Client: The target is a phage integrase family protein from Actinomycetes.

Target sequence: MTDNDIAEAAAAATTPATRLTLALAAIHAARTTDIGQLLIDDIDLGNRRLTVAGRTRPLDDLTHEALLDWLDYRRATWPNTANPHLLINRLTAVRTCPVGRVWITKAFWGLEATLDRLHADRQLEESLTHGPDPLHLAAVFGLSPGTAIRYAAAARQLLDTPAEQHDPHS

Starting binder sequence: MTHEEFKEDLEYVMDEMGFPEELKERGIERFLKEEEKYDEDEPDGMEKFYDSMDEQMKELYKESLELKRKAEKQ

Folding the sequences together gives this model.
Amino acid sequence: MTDNDIAEAAAAATTPATRLTLALAAIHAARTTDIGQLLIDDIDLGNRRLTVAGRTRPLDDLTHEALLDWLDYRRATWPNTANPHLLINRLTAVRTCPVGRVWITKAFWGLEATLDRLHADRQLEESLTHGPDPLHLAAVFGLSPGTAIRYAAAARQLLDTPAEQHDPHS
Amino acid sequence: MTHEEFKEDLEYVMDEMGFPEELKERGIERFLKEEEKYDEDEPDGMEKFYDSMDEQMKELYKESLELKRKAEKQ
Repeated sequence: MTDNDIAEAAAAATTPATRLTLALAAIHAARTTDIGQLLIDDIDLGNRRLTVAGRTRPLDDLTHEALLDWLDYRRATWPNTANPHLLINRLTAVRTCPVGRVWITKAFWGLEATLDRLHADRQLEESLTHGPDPLHLAAVFGLSPGTAIRYAAAARQLLDTPAEQHDPHS
Repeated sequence: MTHEEFKEDLEYVMDEMGFPEELKERGIERFLKEEEKYDEDEPDGMEKFYDSMDEQMKELYKESLELKRKAEKQ
């Protein structure tokens, strides 16, 4: 493993789109299809809530930061887009469809290649003796150890908070 | 998504990520082979297609990285 390989994986994880995709997958358990389908209207920044696949949950700090970064980038890059989806790219910004599956999954290709090269399972096991596995998350998503610890804490907090039901019998 | 929409997405991503032309051609060849295997009108057809293409593209991406390393050493 060269320093260039590590830097390349870290750079892939640093774009606003990639950070948001990773937070949605790692913290909110969003599947590829769910990520592509998310609408701007599924985000309630005022009440710090996110709706994924019909489930509304509180926004953790990491996903909230990733959303703000992405929304700033989105507005700066495509100020006139009519696309209602949260995630857009150059192809979809002039359409109304979701981003494609390959564009979403490519966020994980670099992380998986890095994981294969680092042999992370042995070193992560030795470092992660209690609770969620932050260094495994770092290896999988190309995150710094500090960021991975924050993701694991956010996921643990989310698992301890029951999902709100959209139809609780009115 | 249709197979045609997937192809457009795939081509865009391979360009965005800087795949060498030879690997872009192989990516399209793999798409054409998998398109023939899986009927997009069958209930599980597109999911099987997605899973197969995801695995093949991960492999092709790893080859792209190795080719870049070899070119840099020369």

Consultant: Every structure and binding outcome here is computed, and none comes from a measurement.

Client: The first step is p.Glu59Lys, in the binder's helix 3. How does it fare?

Consultant: It comes out far behind the starting design in the prediction. Neither side chain keeps a steady hold on the target. The binder's Lys58 loses its packing on target Glu112, and its Met53 reaches target Val102, but these changes hardly explain so large a drop.

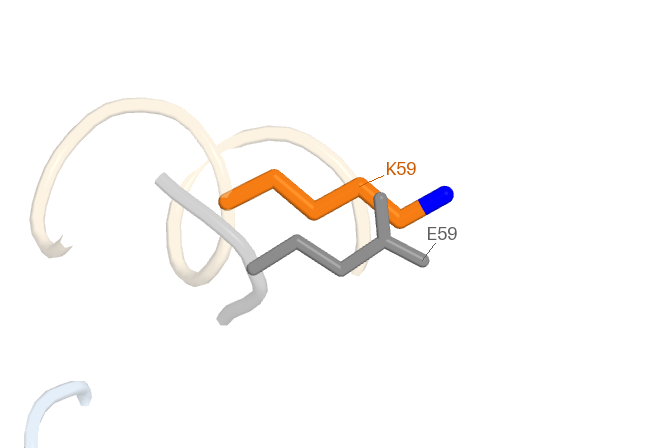
The p.Glu59Lys site has no target residue near enough to draw; throughout the close-ups, old side chains are gray, new ones orange and target residues blue. Here and below, any dashes link polar atoms that lie close in one sampled model; the discussion ignores those that don't recur across predictions.

Client: What about p.Tyr12Ile, p.Val13Met and p.Met17Gln together, in helix 1?

Consultant: Predicted affinity decreases sharply. Binder position 12 loses target Trp103, position 13 loses Val102, and position 17 loses Trp109. The pose shifts, and binder Asp9 gives up its hydrogen bond to the target's Trp103 backbone. Thinner hydrophobic packing is a plausible cause, though no single mutation can be blamed.

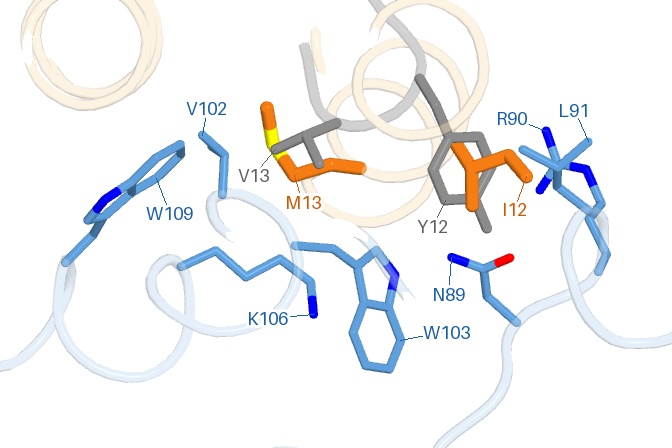
Mutations p.Tyr12Ile and p.Val13Met, with target Leu91, Val102, Trp103 and Trp109.

Client: And p.Asp9Glu, in the same helix?

Consultant: It underperforms in silico. The binder's Asp9 lies against target Gly100 and Val102 and hydrogen-bonds to the backbone of Arg101, Val102 and Trp103. Glutamate keeps only the Gly100 contact and the Trp103 bond. Its charge is the same, but the extra methylene probably carries the carboxylate past its best position.

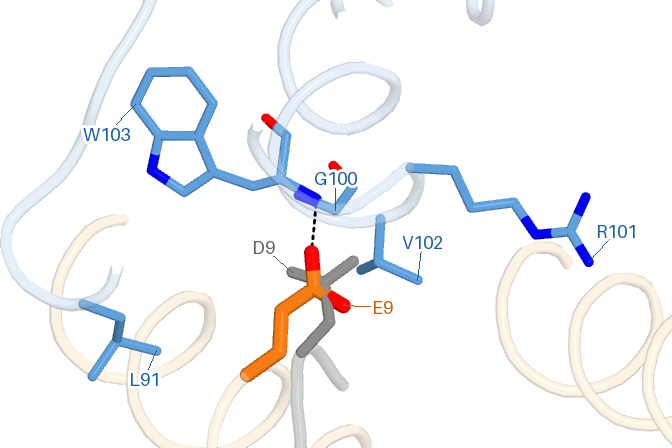
Mutation p.Asp9Glu beside target Gly100, Arg101, Val102 and Trp103.

Client: What happens with p.Phe6Tyr, p.Tyr12Phe and p.Leu67Glu?

Consultant: The combination is computed to be favorable and becomes the incumbent, so all three carry forward. In helix 1, binder Tyr6 still rests on target Val102, and Phe12 keeps tyrosine's contacts with Asn89, Arg90, Leu91 and Trp103, suggesting that the hydroxyl is dispensable. Position 67, in helix 3, has no steady target contact either way.

Binder Glu8 loses its packing on target Leu91, and Asp9 its bond to Trp103. The contacts don't explain the gain or single out a mutation.

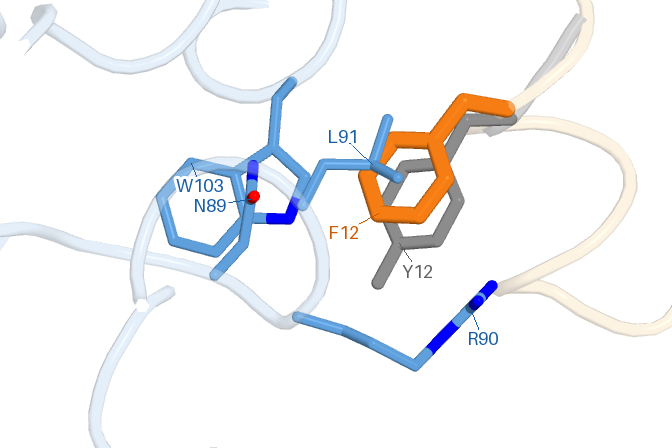
Mutation p.Tyr12Phe among target Asn89, Arg90, Leu91 and Trp103.

Client: How about p.Asp44Glu in a loop, with p.Tyr50Asp and p.Ser52Leu in helix 3?

Consultant: They come out level in the prediction, and the incumbent stays. Binder Asp50 keeps tyrosine's contact with target Arg101 and adds a salt bridge, while positions 44 and 52 make no steady contact. The pose shifts, and binder Asp54 gains hydrogen bonds to target Thr105 and Trp109. However, binder Tyr6 leaves target Val102, and Asp9 loses Gly100 and its Arg101 backbone bond. Gains and losses may cancel.

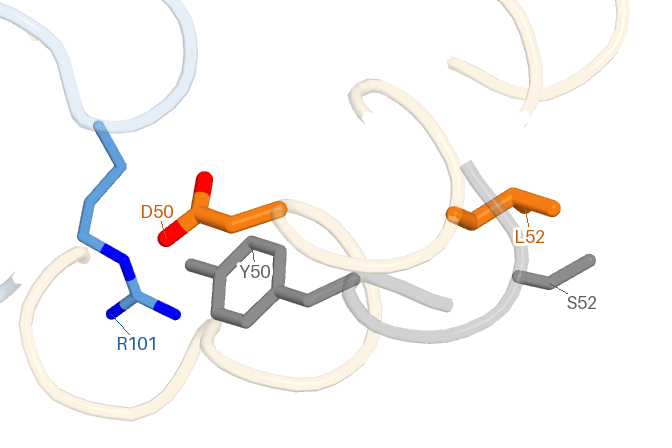
Mutations p.Tyr50Asp and p.Ser52Leu, with target Arg101.

Client: What does p.Met57Ser do in helix 3?

Consultant: It is computed to be strongly unfavorable. The binder's Met57 lies against target Trp109, whereas the serine variant cannot be placed with confidence. A small polar side chain probably leaves that broad indole ring poorly covered.

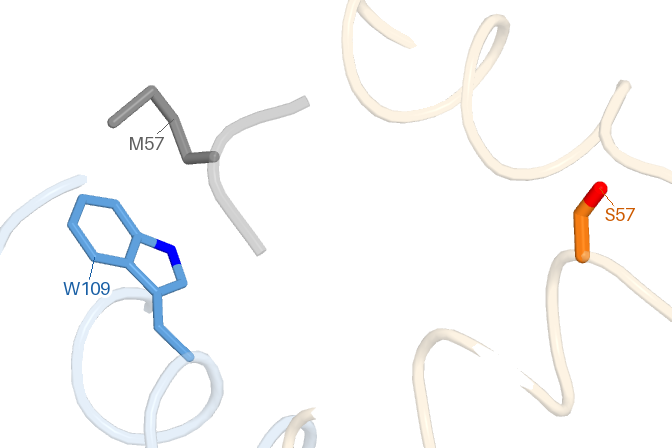
Mutation p.Met57Ser, overlaid on the incumbent's pose, with target Trp109.

Client: And p.Met57Ile?

Consultant: This also falls far behind in the prediction, with no reliable pose. Isoleucine is hydrophobic, so that property alone seems insufficient beside target Trp109. Its branch next to the backbone may fit badly or suit the helix less well.

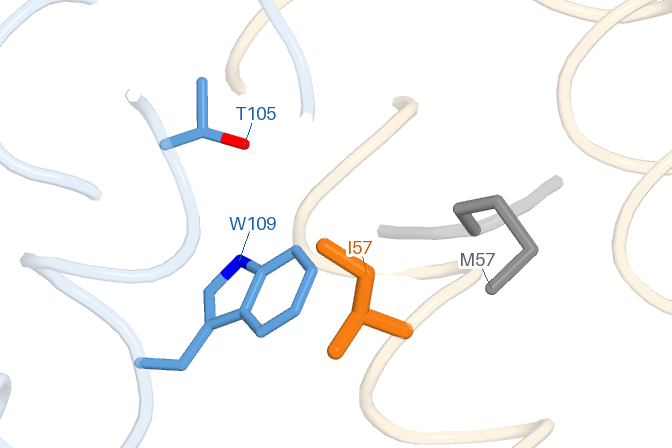
Mutation p.Met57Ile near target Thr105 and Trp109.

Client: What of p.Asp9Glu with p.Glu16Phe and p.Met17Gln, all in helix 1?

Consultant: The set underperforms badly in silico, and its placement is uncertain. In the incumbent, binder Asp9 grips the target backbone, Glu16 hydrogen-bonds to target Trp103 and pairs with Lys106, and Met17 covers Lys106 and Trp109. Glu9 is already unfavorable alone in the earlier background, but each mutation's share here is unknown.

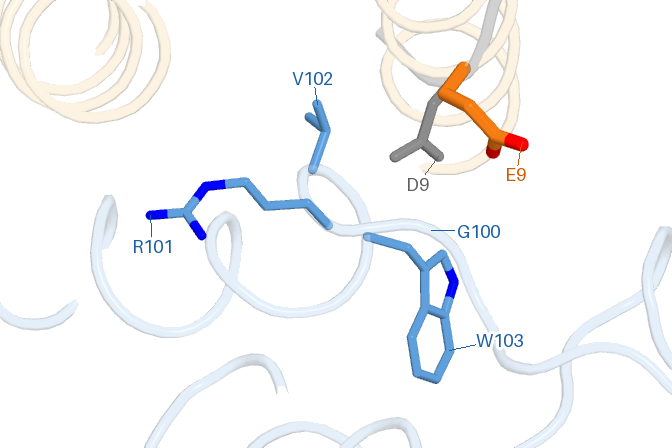
Mutation p.Asp9Glu, overlaid on the incumbent's pose, with target Gly100 through Trp103.

Client: How does p.Glu16Met fare alone?

Consultant: Predicted affinity decreases steeply, and no dependable pose emerges. Methionine has similar reach but cannot replace the carboxylate that meets target Trp103 and Lys106. This binder position probably needs a strong hydrogen-bond acceptor.

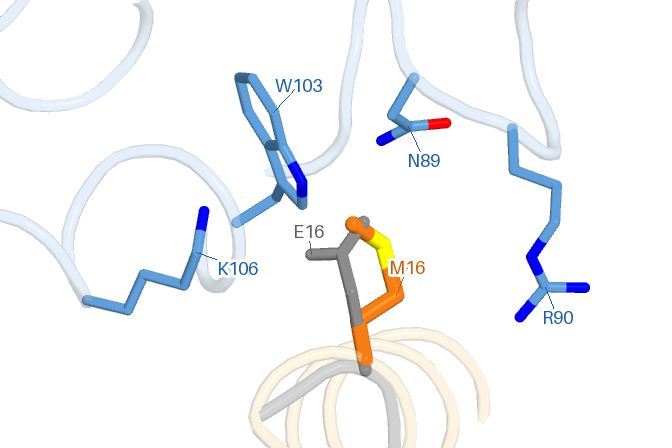
Mutation p.Glu16Met, overlaid on the incumbent's pose, with target Trp103 and Lys106.

Client: And p.Phe12Arg?

Consultant: The prediction puts it far behind. The binder adopts a different pose, with its Arg12 forming a salt bridge to target Asp133 in place of phenylalanine's contacts with Asn89, Arg90, Leu91 and Trp103. A positive charge probably suits that partly hydrophobic patch poorly, especially beside Arg90.

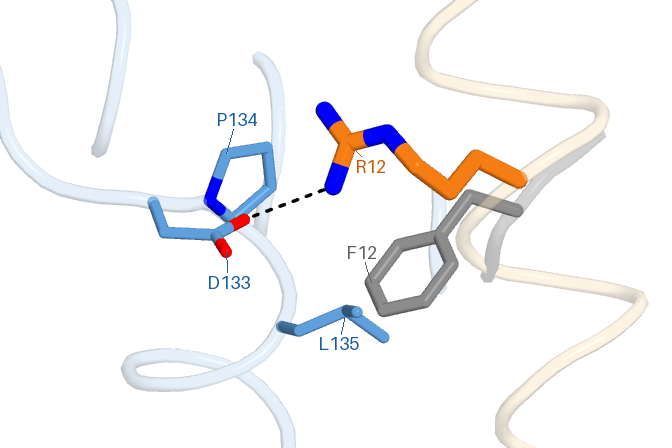
Mutation p.Phe12Arg, with the old binder overlaid on the new pose, near target Asp133, Pro134 and Leu135.

Client: What about p.Tyr6Val?

Consultant: Predicted affinity is essentially unchanged, so Tyr6 stays. The smaller valine only grazes target Val102. Binder Asp9 regains its backbone bond to target Trp103, Glu47 takes over the Arg101 salt bridge from Asp54, and Asp54 hydrogen-bonds to target Thr105. These adjustments may offset the lost ring.

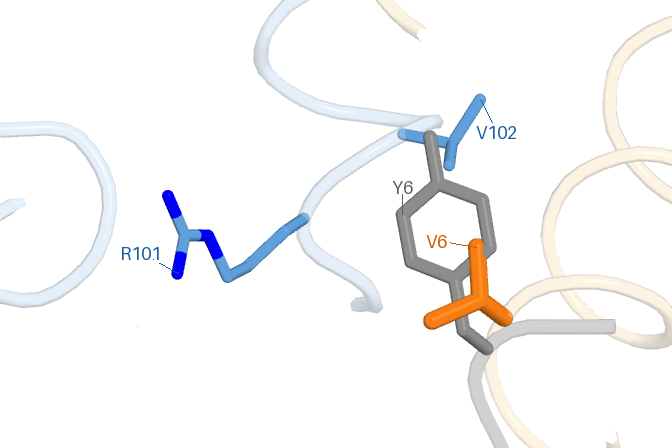
Mutation p.Tyr6Val beside target Arg101 and Val102.

Client: Suppose we combine p.Val13Leu and p.Glu16Val with p.Lys62Leu in helix 3.

Consultant: That is computed to be highly unfavorable, with no trustworthy pose. It enlarges binder Val13, which sits among target Val102, Trp103, Lys106 and Trp109. It also removes the Glu16 carboxylate and binder Lys62's salt bridge to target Asp116. The result agrees with the other Glu16 replacements, though any of these mutations could contribute.

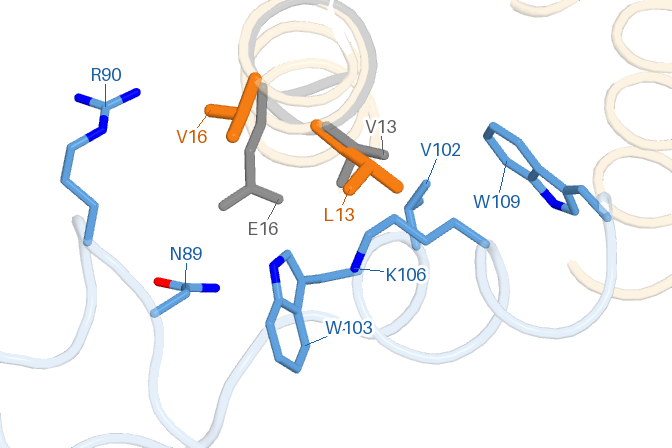
Mutations p.Val13Leu and p.Glu16Val, overlaid on the incumbent's pose, with target Val102, Trp103, Lys106 and Trp109.

Client: What does p.Lys58Val give?

Consultant: It performs about the same in silico and is not kept. Valine touches target Trp109 and Glu112 just as the binder's lysine does, suggesting that the hydrocarbon portion matters more here than the charge.

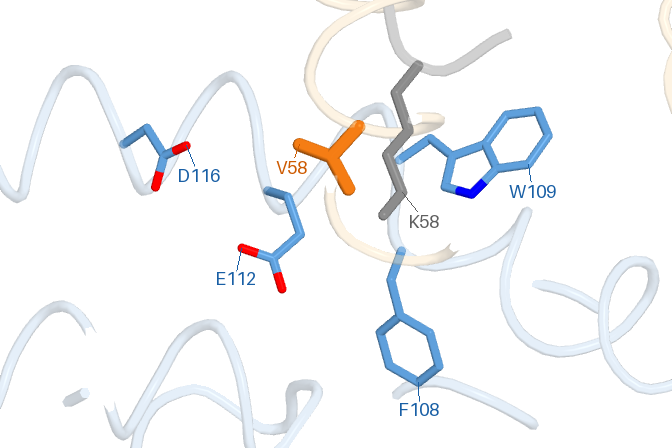
Mutation p.Lys58Val near target Phe108, Trp109, Glu112 and Asp116.

Client: And p.Arg69Met, further along helix 3?

Consultant: It is computed to be neutral, leaving the incumbent in place. Binder Arg69 sits near the similarly charged target Arg117, while methionine makes no steady contact. Any repulsion at this edge probably costs little.

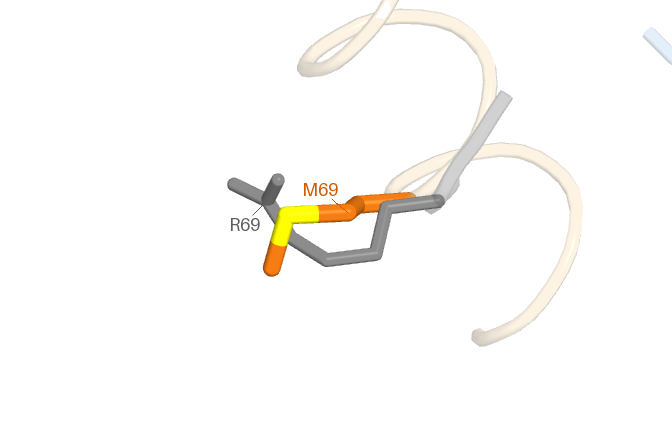
The p.Arg69Met site, with the old binder overlaid on the new pose and no target residue near enough to draw.

Client: What about p.Val13Leu by itself?

Consultant: Predicted affinity decreases. Leucine meets the same target residues as valine, but binder Asp9 loses its packing on Val102 and its backbone bonds to Arg101 and Val102. The added bulk may nudge helix 1 out of position. New contacts from binder Asp51, Asp54 and Arg69 to target Arg101, Thr105 and Arg117, respectively, apparently fail to compensate.

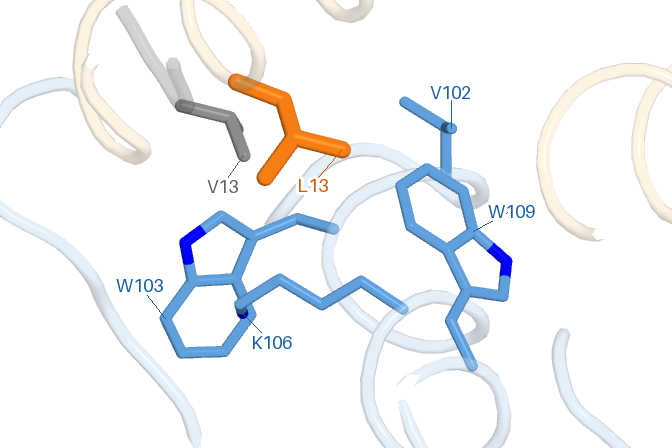
Mutation p.Val13Leu among target Val102, Trp103, Lys106 and Trp109.

Client: How does p.Met57Leu fare?

Consultant: It outperforms the incumbent in silico and replaces it. Binder Leu57 keeps the contact with target Trp109 and also reaches Val102. Larger than serine and branched further out than isoleucine, leucine may fit better between them. The gain comes even though binder Val13 loses target Trp109 and Glu16 loses its Lys106 salt bridge.

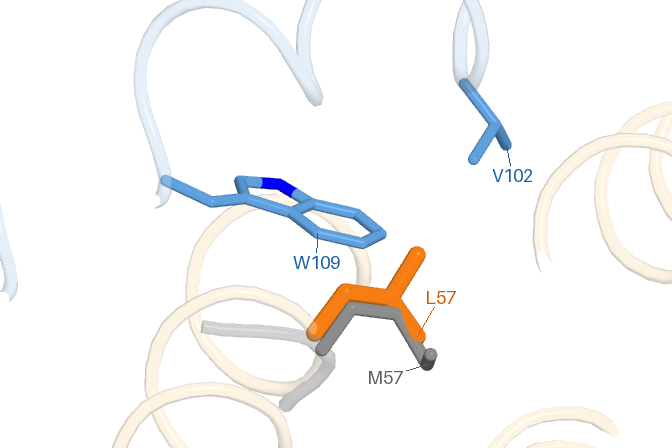
Mutation p.Met57Leu with target Val102 and Trp109.

Client: Which design is best overall, and what does this target want?

Consultant: The best carries p.Phe6Tyr, p.Tyr12Phe, p.Met57Leu and p.Leu67Glu. It comes out far ahead of the start in the prediction, with a confidently modelled interface.

Final sequence: MTHEEYKEDLEFVMDEMGFPEELKERGIERFLKEEEKYDEDEPDGMEKFYDSMDEQLKELYKESLEEKRKAEKQ

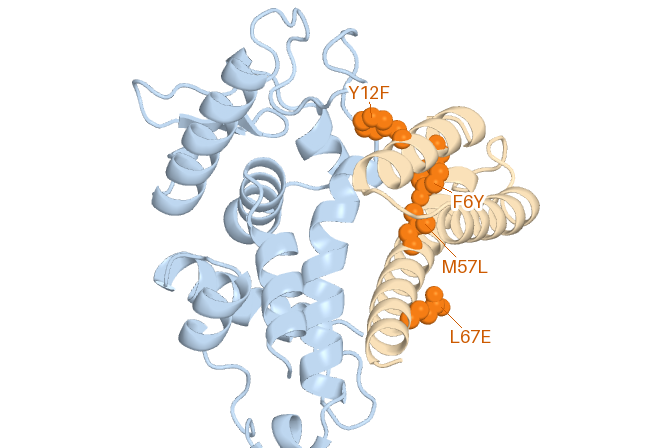
The final complex, with the target pale blue, the binder pale orange and side chains that differ from the start as orange spheres.

Consultant: The predictions favor closely fitted hydrophobic side chains from binder helices 1 and 3 around target Val102, Trp103 and Trp109. That means an aromatic ring at binder position 12, a compact valine at 13 and leucine at 57. Met17 also covers Trp109, though it is never mutated alone.

They also favor a short carboxylate at binder position 9, against the backbone of target Arg101 and Val102, and glutamate at 16, whose hydrogen bond to target Trp103 persists without the salt bridge. Binder positions 6, 58 and 69 look more tolerant, and extra salt bridges do not reliably raise predicted affinity.

The changes to avoid, by these predictions, are lengthening binder Asp9, putting arginine at 12, enlarging Val13, making 16 hydrophobic, and using serine or isoleucine at 57. Lysine at 59 is disfavored too, even without a steady target contact.